The site on this bacterial DUF35 domain-containing protein posed an awkward chemical problem. Its strands and loops mixed glutamates, arginines and a lysine with only a small patch of nonpolar side chains, so an antibody had to cover that patch while accommodating charges of both signs, which are costly to take out of water.

The target sequence: MSGDHGFRADPPTLLGSRDPATGQVYFPPRTLSADGALTRCEEVELSREGILHTWTQMGGRFYGQVDLPEKVRIQCVLAPGVPEIGAVYRLEAAAADDGAAGWRFARA

The starting antibody Fv: VH: QVQLVQSGAEVKKPGASVKVSCKASGYTFTSHFMHWVRQAPGQGLEWMGYIMIGNGVTKYNEKFKGKATMTSDTSASTAYMELSSLRSDDTAVYYCARGDSLSLAFDYWGQGTTVTVSS VL: DIVMTQSPSTLSASVGDRVTITCKASQSIGKYLAWYQQKPGKAPKLLISDASSLQSGVPSRFSGSGSGTEFTLTISSLQPDDFATYFCQQDYGYPRTFGQGTKLEIK

A model of the two together, with the target as the first chain:
Amino acid sequence: MSGDHGFRADPPTLLGSRDPATGQVYFPPRTLSADGALTRCEEVELSREGILHTWTQMGGRFYGQVDLPEKVRIQCVLAPGVPEIGAVYRLEAAAADDGAAGWRFARA
Amino acid sequence: QVQLVQSGAEVKKPGASVKVSCKASGYTFTSHFMHWVRQAPGQGLEWMGYIMIGNGVTKYNEKFKGKATMTSDTSASTAYMELSSLRSDDTAVYYCARGDSLSLAFDYWGQGTTVTVSS
Amino acid sequence: DIVMTQSPSTLSASVGDRVTITCKASQSIGKYLAWYQQKPGKAPKLLISDASSLQSGVPSRFSGSGSGTEFTLTISSLQPDDFATYFCQQDYGYPRTFGQGTKLEIK
Repeated sequence: MSGDHGFRADPPTLLGSRDPATGQVYFPPRTLSADGALTRCEEVELSREGILHTWTQMGGRFYGQVDLPEKVRIQCVLAPGVPEIGAVYRLEAAAADDGAAGWRFARA
Repeated sequence: QVQLVQSGAEVKKPGASVKVSCKASGYTFTSHFMHWVRQAPGQGLEWMGYIMIGNGVTKYNEKFKGKATMTSDTSASTAYMELSSLRSDDTAVYYCARGDSLSLAFDYWGQGTTVTVSS
Repeated sequence: DIVMTQSPSTLSASVGDRVTITCKASQSIGKYLAWYQQKPGKAPKLLISDASSLQSGVPSRFSGSGSGTEFTLTISSLQPDDFATYFCQQDYGYPRTFGQGTKLEIK
């Protein structure tokens, strides 16, 4: 079960990973870097706000890509309400059946 | 050590423009929001807007749309705010402030840049 | 916009006193509240984030509490260095907004 891997609820925080050699940040977190060097990554707490890059709607639910300042793009469920590209979205805890992840991004 | 160093004081006439700089050091410049806050003489603090340095996306307080333009030069680790069409009520101290990614608070501030607009 | 209202506007106190400053939000903001200290001619300095989290390097005599709409900053034993203006700020939404300030003066 990896549905809530990399999420801490209080305060709501995503846990990513960072390649210390290149500065590349990953989410979901990785033990080893995704480049050919296979560098051991370190855990990092990610920004709680980001900018909505794009969204789609499937089955009455909004899904989005949120760009965080750490140059990582988060695939996520969005809270209800018509999404606005370019707006700030903030991480919040959500019911487990709300996108099966226990978290989502909501308009800030 | 995190440090934000702003450009020096400016005296301007109405109708002119001014560009305030904020040079960052001691942290990864491109991994944070930079905010701008103004303080008119004898007044409180007023949020003007931000720039997300890594991608250049901005948001302005509605009060300052068309007045303020926020940009950055990542190779110089410097954020800028330009104020256009200056009026006497633009006289204030202008601060840059780093947005902390975890707390969202402004954890480091520039020393402030005084802009005086007089006819 | 979320309106932040501080009380009192001015507070006179002596070294060693316990002082409390209140900040009220016009809507619930959870714990998304910061406190800043500002001395004349200086930039604000962050004291407290997330309503109660003390910034590194801030003396333990400072504390914050509250959630929802009402928040307090407390200085347990006032020191000479603490005479300044204090601002609360919500970071729940945009635009970010500040309280009008509380000037803490020596009696």

Binder residues carry HC or LC for the heavy or light chain, numbered sequentially along each, and residues without a prefix are the target's. Nothing was measured at the bench: the structures were predicted, and each effect was judged from the model's assessment of the interface.

At the start, HC F33, HC Y50, HC M52 and HC V57 covered the patch formed by I51, P69 and V88. The CDR-H3 backbone hydrogen-bonded to R48, and salt bridges joined LC D50 to R48 and LC R96 to E49. Each design was built on and compared with the template, the best sequence up to that point.

The first design carried HC G54Y, at a CDR-H2 glycine that only grazed K71. By the model it was more likely to bind, and it became the template. The tyrosine lay against P69 and K71, probably giving the proline ring and the lysine's hydrocarbon stem a surface that glycine could not supply.

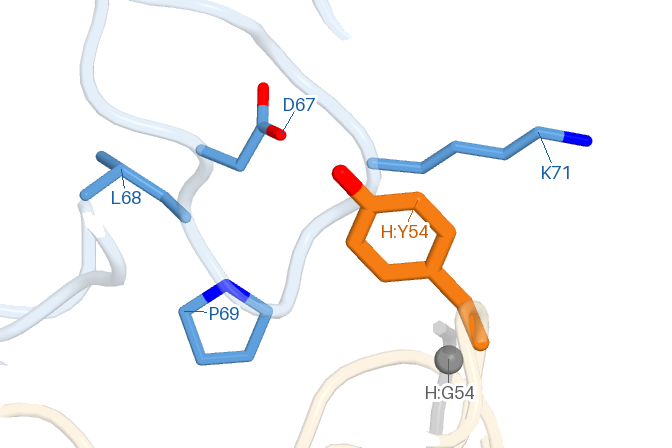
HC G54Y is shown near D67, L68, P69 and K71, with the old residue gray, the new one orange and the target's residues blue. Only one of the repeated predictions is pictured each time, with dashes for its possible hydrogen bonds; the text follows the consensus of the predictions, so the two can differ.

In HC S103G + LC Y32F, the CDR-H3 serine had brushed R48 and the CDR-L1 tyrosine had rested on R90. The model found the pair less likely to bind, so it was dropped. The phenylalanine still rested on R90, the glycine just reached E49, and HC L104 gained contact with R48. These contacts did not explain the loss or assign it to either mutation.

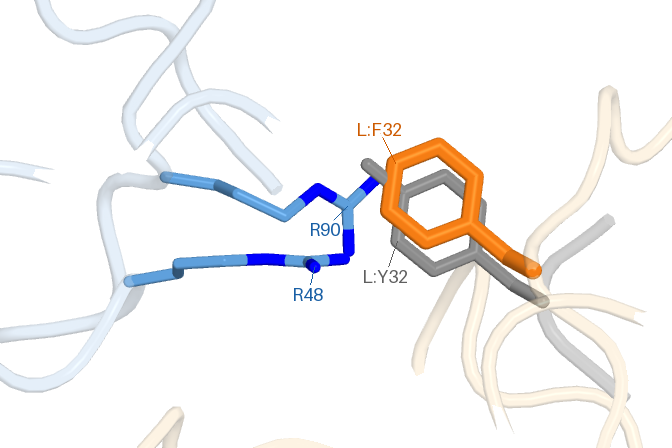
LC Y32F is shown with the target's R48 and R90.

HC F33H replaced a CDR-H1 ring that sat against E49, I51 and P69. Predicted binding became far less likely, and the phenylalanine stayed. The model could not place this variant reliably, leaving no new contacts to read. Presumably a smaller, more polar ring made a poor cover for isoleucine and proline.

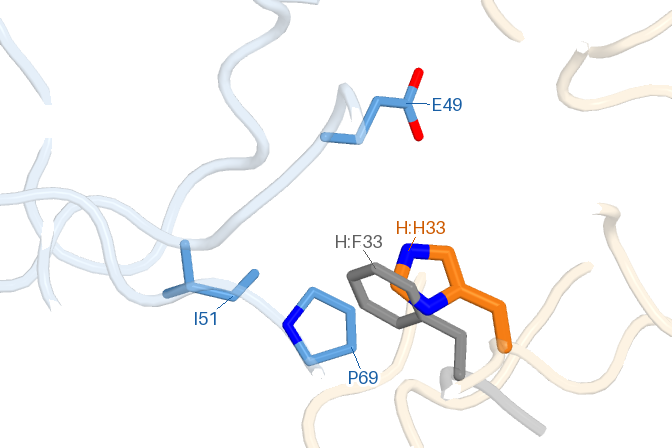
HC F33H appears beside E49, I51 and P69.

HC S101G removed a CDR-H3 side chain that touched S47, at a residue whose backbone hydrogen-bonded to that of R48. This design was far more likely to bind, by the model, and took over as the template. The backbone bond survived, the S47 contact went, and HC L104 settled against R48, while HC F33 came away from E49. Glycine's small size and flexibility may have let the loop fit the target's main chain with less strain.

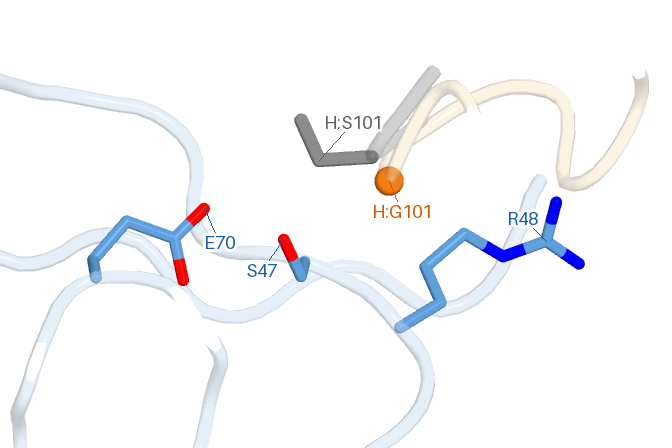
HC S101G is drawn with S47, R48 and E70.

HC S31R + HC S103A changed two serines, the first in CDR-H1 against E70 and the second lightly touching R48. The combination was computed to be less likely to bind and was not kept. The arginine stayed against E70 and hydrogen-bonded to the backbones of G23 and E70, while the alanine still skimmed R48. Extra hydrogen bonds evidently did not guarantee a gain, though either mutation could have carried the cost.

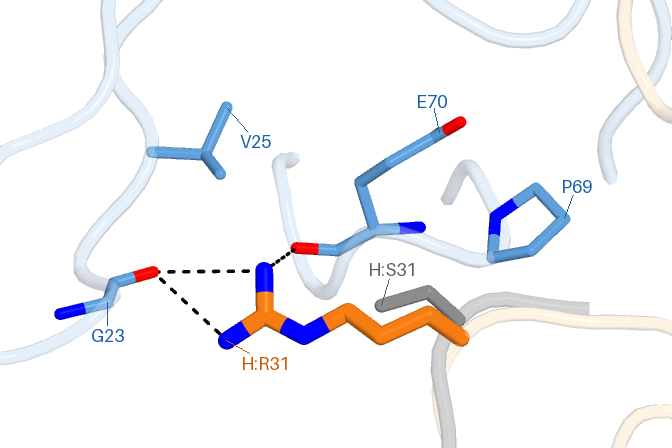
HC S31R is shown among G23, V25, P69 and E70.

In CDR-L3, LC D91T + LC Y94W replaced an aspartate with a backbone hydrogen bond to R90 and a tyrosine that hydrogen-bonded to E49 and leaned on V88. The model rated it more likely to bind, and both mutations entered the template. Both hydrogen bonds were gone, and the threonine hardly reached E49 and R90, but the tryptophan spanned V88 and A108, and HC Y50 picked up I51. Broader nonpolar packing plausibly outweighed the lost bonds, although neither mutation was tested alone.

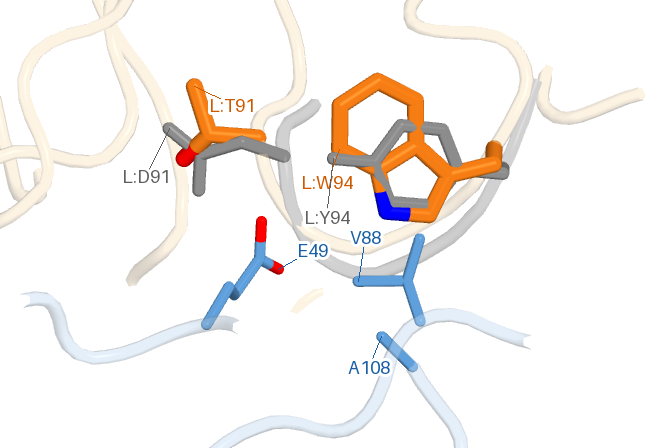
LC D91T + LC Y94W is shown with E49, V88 and A108.

HC G101V put a branched side chain on the glycine that paired with the R48 backbone. The modelled likelihood of binding fell steeply, and glycine was retained. Valine kept the backbone bond and touched S47, as serine had. Since both fared much worse than glycine, a side chain here probably crowded the loop or restricted its shape.

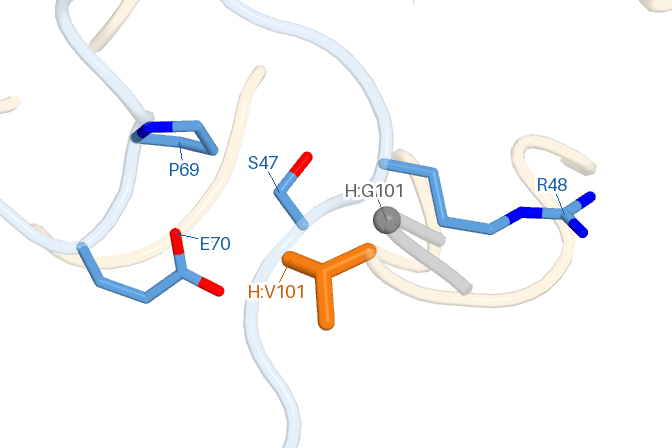
HC G101V appears with S47, R48, P69 and E70.

HC S31K changed only the serine lying against E70. By the model, binding was about as likely as before, so the template stood. The lysine kept the E70 contact and hydrogen-bonded to the G23 backbone, while HC V57 lost I51. Any benefit may have been offset by that loss or by the cost of ordering a flexible side chain.

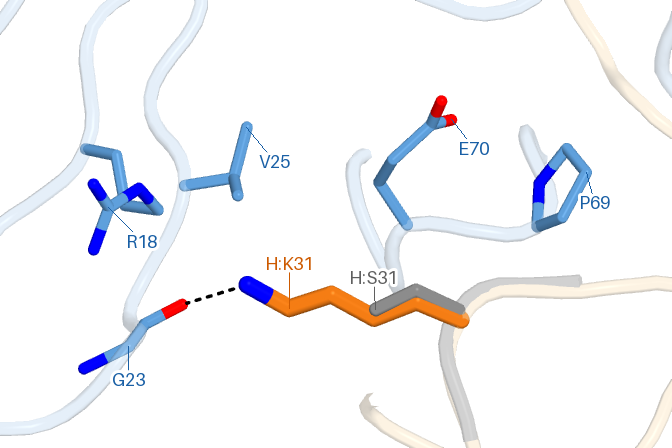
HC S31K is drawn near R18, G23, V25, P69 and E70.

HC Y54L + LC Y92D exchanged two tyrosines, one lying on P69 and K71, the other making a backbone hydrogen bond to R90. The design came out less likely to bind in the model and was set aside. The aspartate kept that bond and added a salt bridge to R90, but the leucine held only K71, and HC S31 and HC Y50 lost E70 and I51, respectively. Thinner heavy-chain packing may have cost more than the salt bridge returned, though the two effects were not separated.

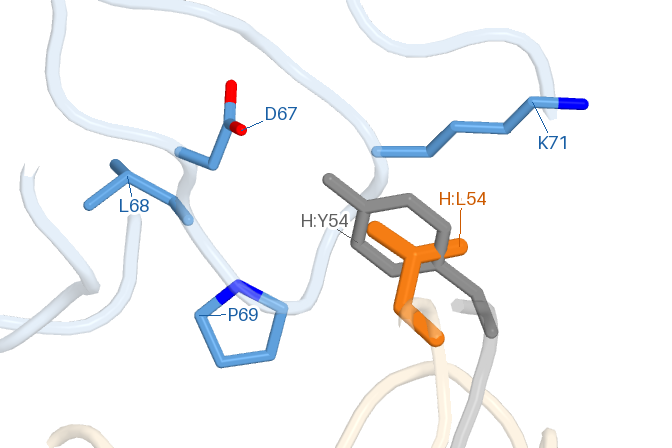
HC Y54L is shown beside D67, L68, P69 and K71.

LC Y32F, now alone, took the hydroxyl off the ring resting on R90. The predicted chance of binding hardly moved, and the template kept its tyrosine. Phenylalanine made the same contact, suggesting that the ring mattered more than the hydroxyl. This also pointed to HC S103G as the liability in the earlier pair, although the template had changed since then.

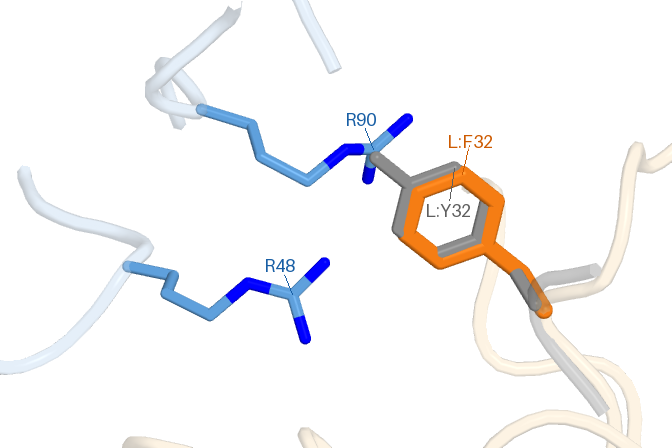
LC Y32F is drawn next to R48 and R90.

HC S103Q lengthened a serine that had no persistent target contact in this template. The model judged it far less likely to bind, and it was discarded. No dependable arrangement of the complex emerged, so contacts offered no explanation. With glycine and alanine here also appearing in losing designs, the serine's size and hydroxyl may both have helped shape CDR-H3.

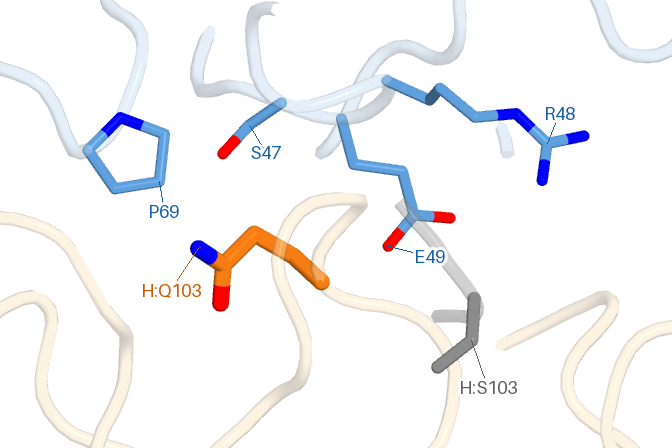
HC S103Q is overlaid on the template's pose, near S47, R48, E49 and P69.

HC S31W placed a large ring where serine met E70. Binding was less likely, according to the model, and serine remained. The tryptophan spread over R18, V25 and E70, while HC V57 lost I51. Lysine had shed that same contact without a net penalty, so the bulk of the indole at the rim seemed the likelier cause.

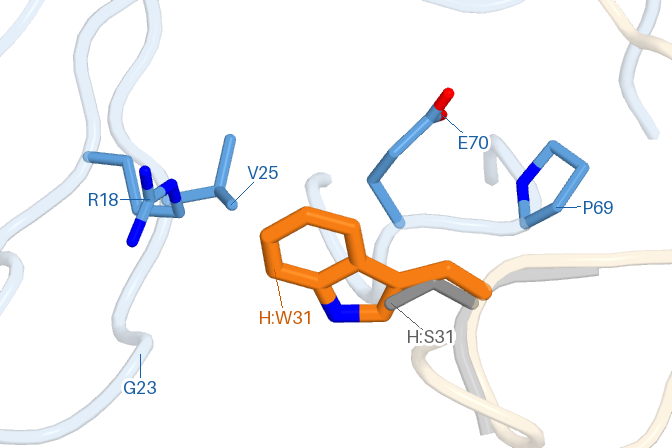
HC S31W appears among R18, G23, V25, P69 and E70.

HC L102D + LC Y32Q replaced a leucine that lay on E45, with a backbone hydrogen bond to R48, and the tyrosine on R90. Together they made predicted binding far less likely, and neither was kept. The backbone bond persisted, but the aspartate put a negative charge close to E45, and the glutamine made only glancing contact with R48 and R90. Repulsion and the loss of a ring against arginine could both have contributed.

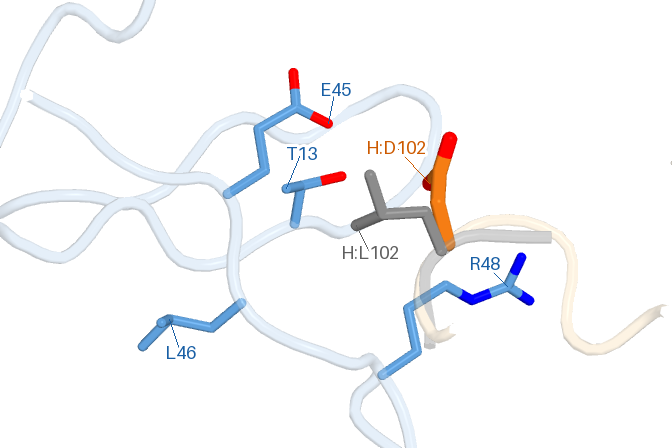
HC L102D is shown with T13, E45, L46 and R48.

HC S31H swapped the serine against E70 for an imidazole. The model considered it neither more nor less likely to bind, leaving the template unchanged. Like lysine, histidine kept E70 and hydrogen-bonded to the G23 backbone, a bond that was perhaps too exposed to water to be worth much.

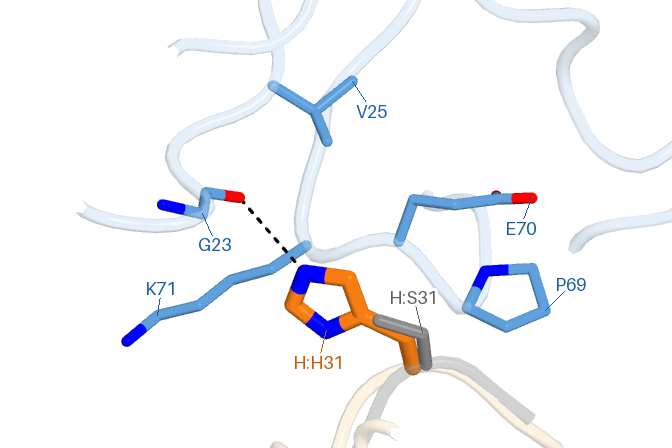
HC S31H is drawn with G23, V25, P69, E70 and K71.

HC S31D + HC M52F altered the same serine on E70 and a CDR-H2 methionine that covered I51 and P69. This pair was less likely to bind, by the model, and was not carried forward. The aspartate left E70 for a salt bridge with K71, which also gained a hydrogen bond from HC T30. The phenylalanine kept the methionine's partners, but HC Y50 lost I51 and HC Y54 lost P69. Either the rigid ring or the new charge could have disturbed that neighbouring packing.

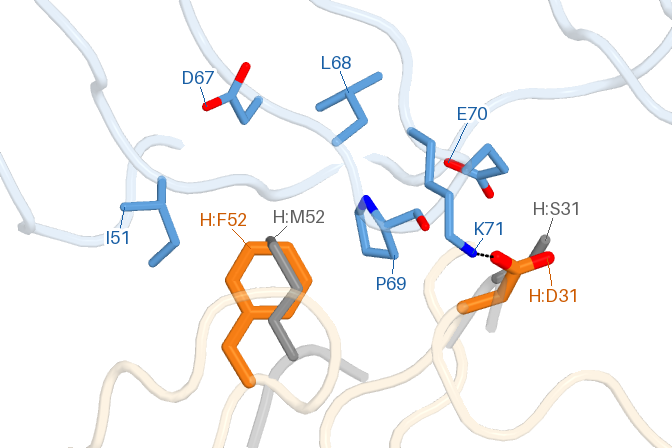
HC S31D + HC M52F is shown with I51, D67, L68, P69, E70 and K71.

The best design of the series was HC G54Y + HC S101G + LC D91T + LC Y94W. By the model it was far more likely to bind than the start, and its interface was predicted with confidence.

Its sequence: VH: QVQLVQSGAEVKKPGASVKVSCKASGYTFTSHFMHWVRQAPGQGLEWMGYIMIYNGVTKYNEKFKGKATMTSDTSASTAYMELSSLRSDDTAVYYCARGDGLSLAFDYWGQGTTVTVSS VL: DIVMTQSPSTLSASVGDRVTITCKASQSIGKYLAWYQQKPGKAPKLLISDASSLQSGVPSRFSGSGSGTEFTLTISSLQPDDFATYFCQQTYGWPRTFGQGTKLEIK

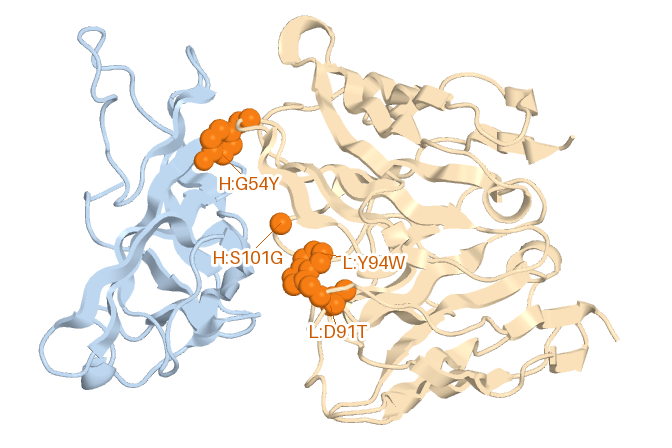
The whole final complex is shown with the target pale blue, the binder pale orange and the side chains that differ from the start as orange spheres.

Against this target, the predictions favored broad aromatic and nonpolar cover of I51, P69 and V88 by HC F33, HC Y50, HC M52 and HC V57, extended toward K71 by HC Y54 and toward A108 by LC W94, the latter tested only alongside LC T91. In CDR-H3 they favored backbone hydrogen bonds to R48, with glycine at HC 101, serine at HC 103, and leucines at HC 102 and HC 104 lying along charged side chains. The preferred light chain paired LC D50 with R48 and LC R96 with E49, and met R90 with a backbone bond from LC Y92 and either tyrosine or phenylalanine at LC 32.

The predictions argued against a side chain at HC 101, histidine at HC 33, glutamine at HC 103 and tryptophan at HC 31, where nothing tried beat serine. Less directly, they also argued against an acid facing E45 and against new salt bridges gained at the expense of packing on the nonpolar patch.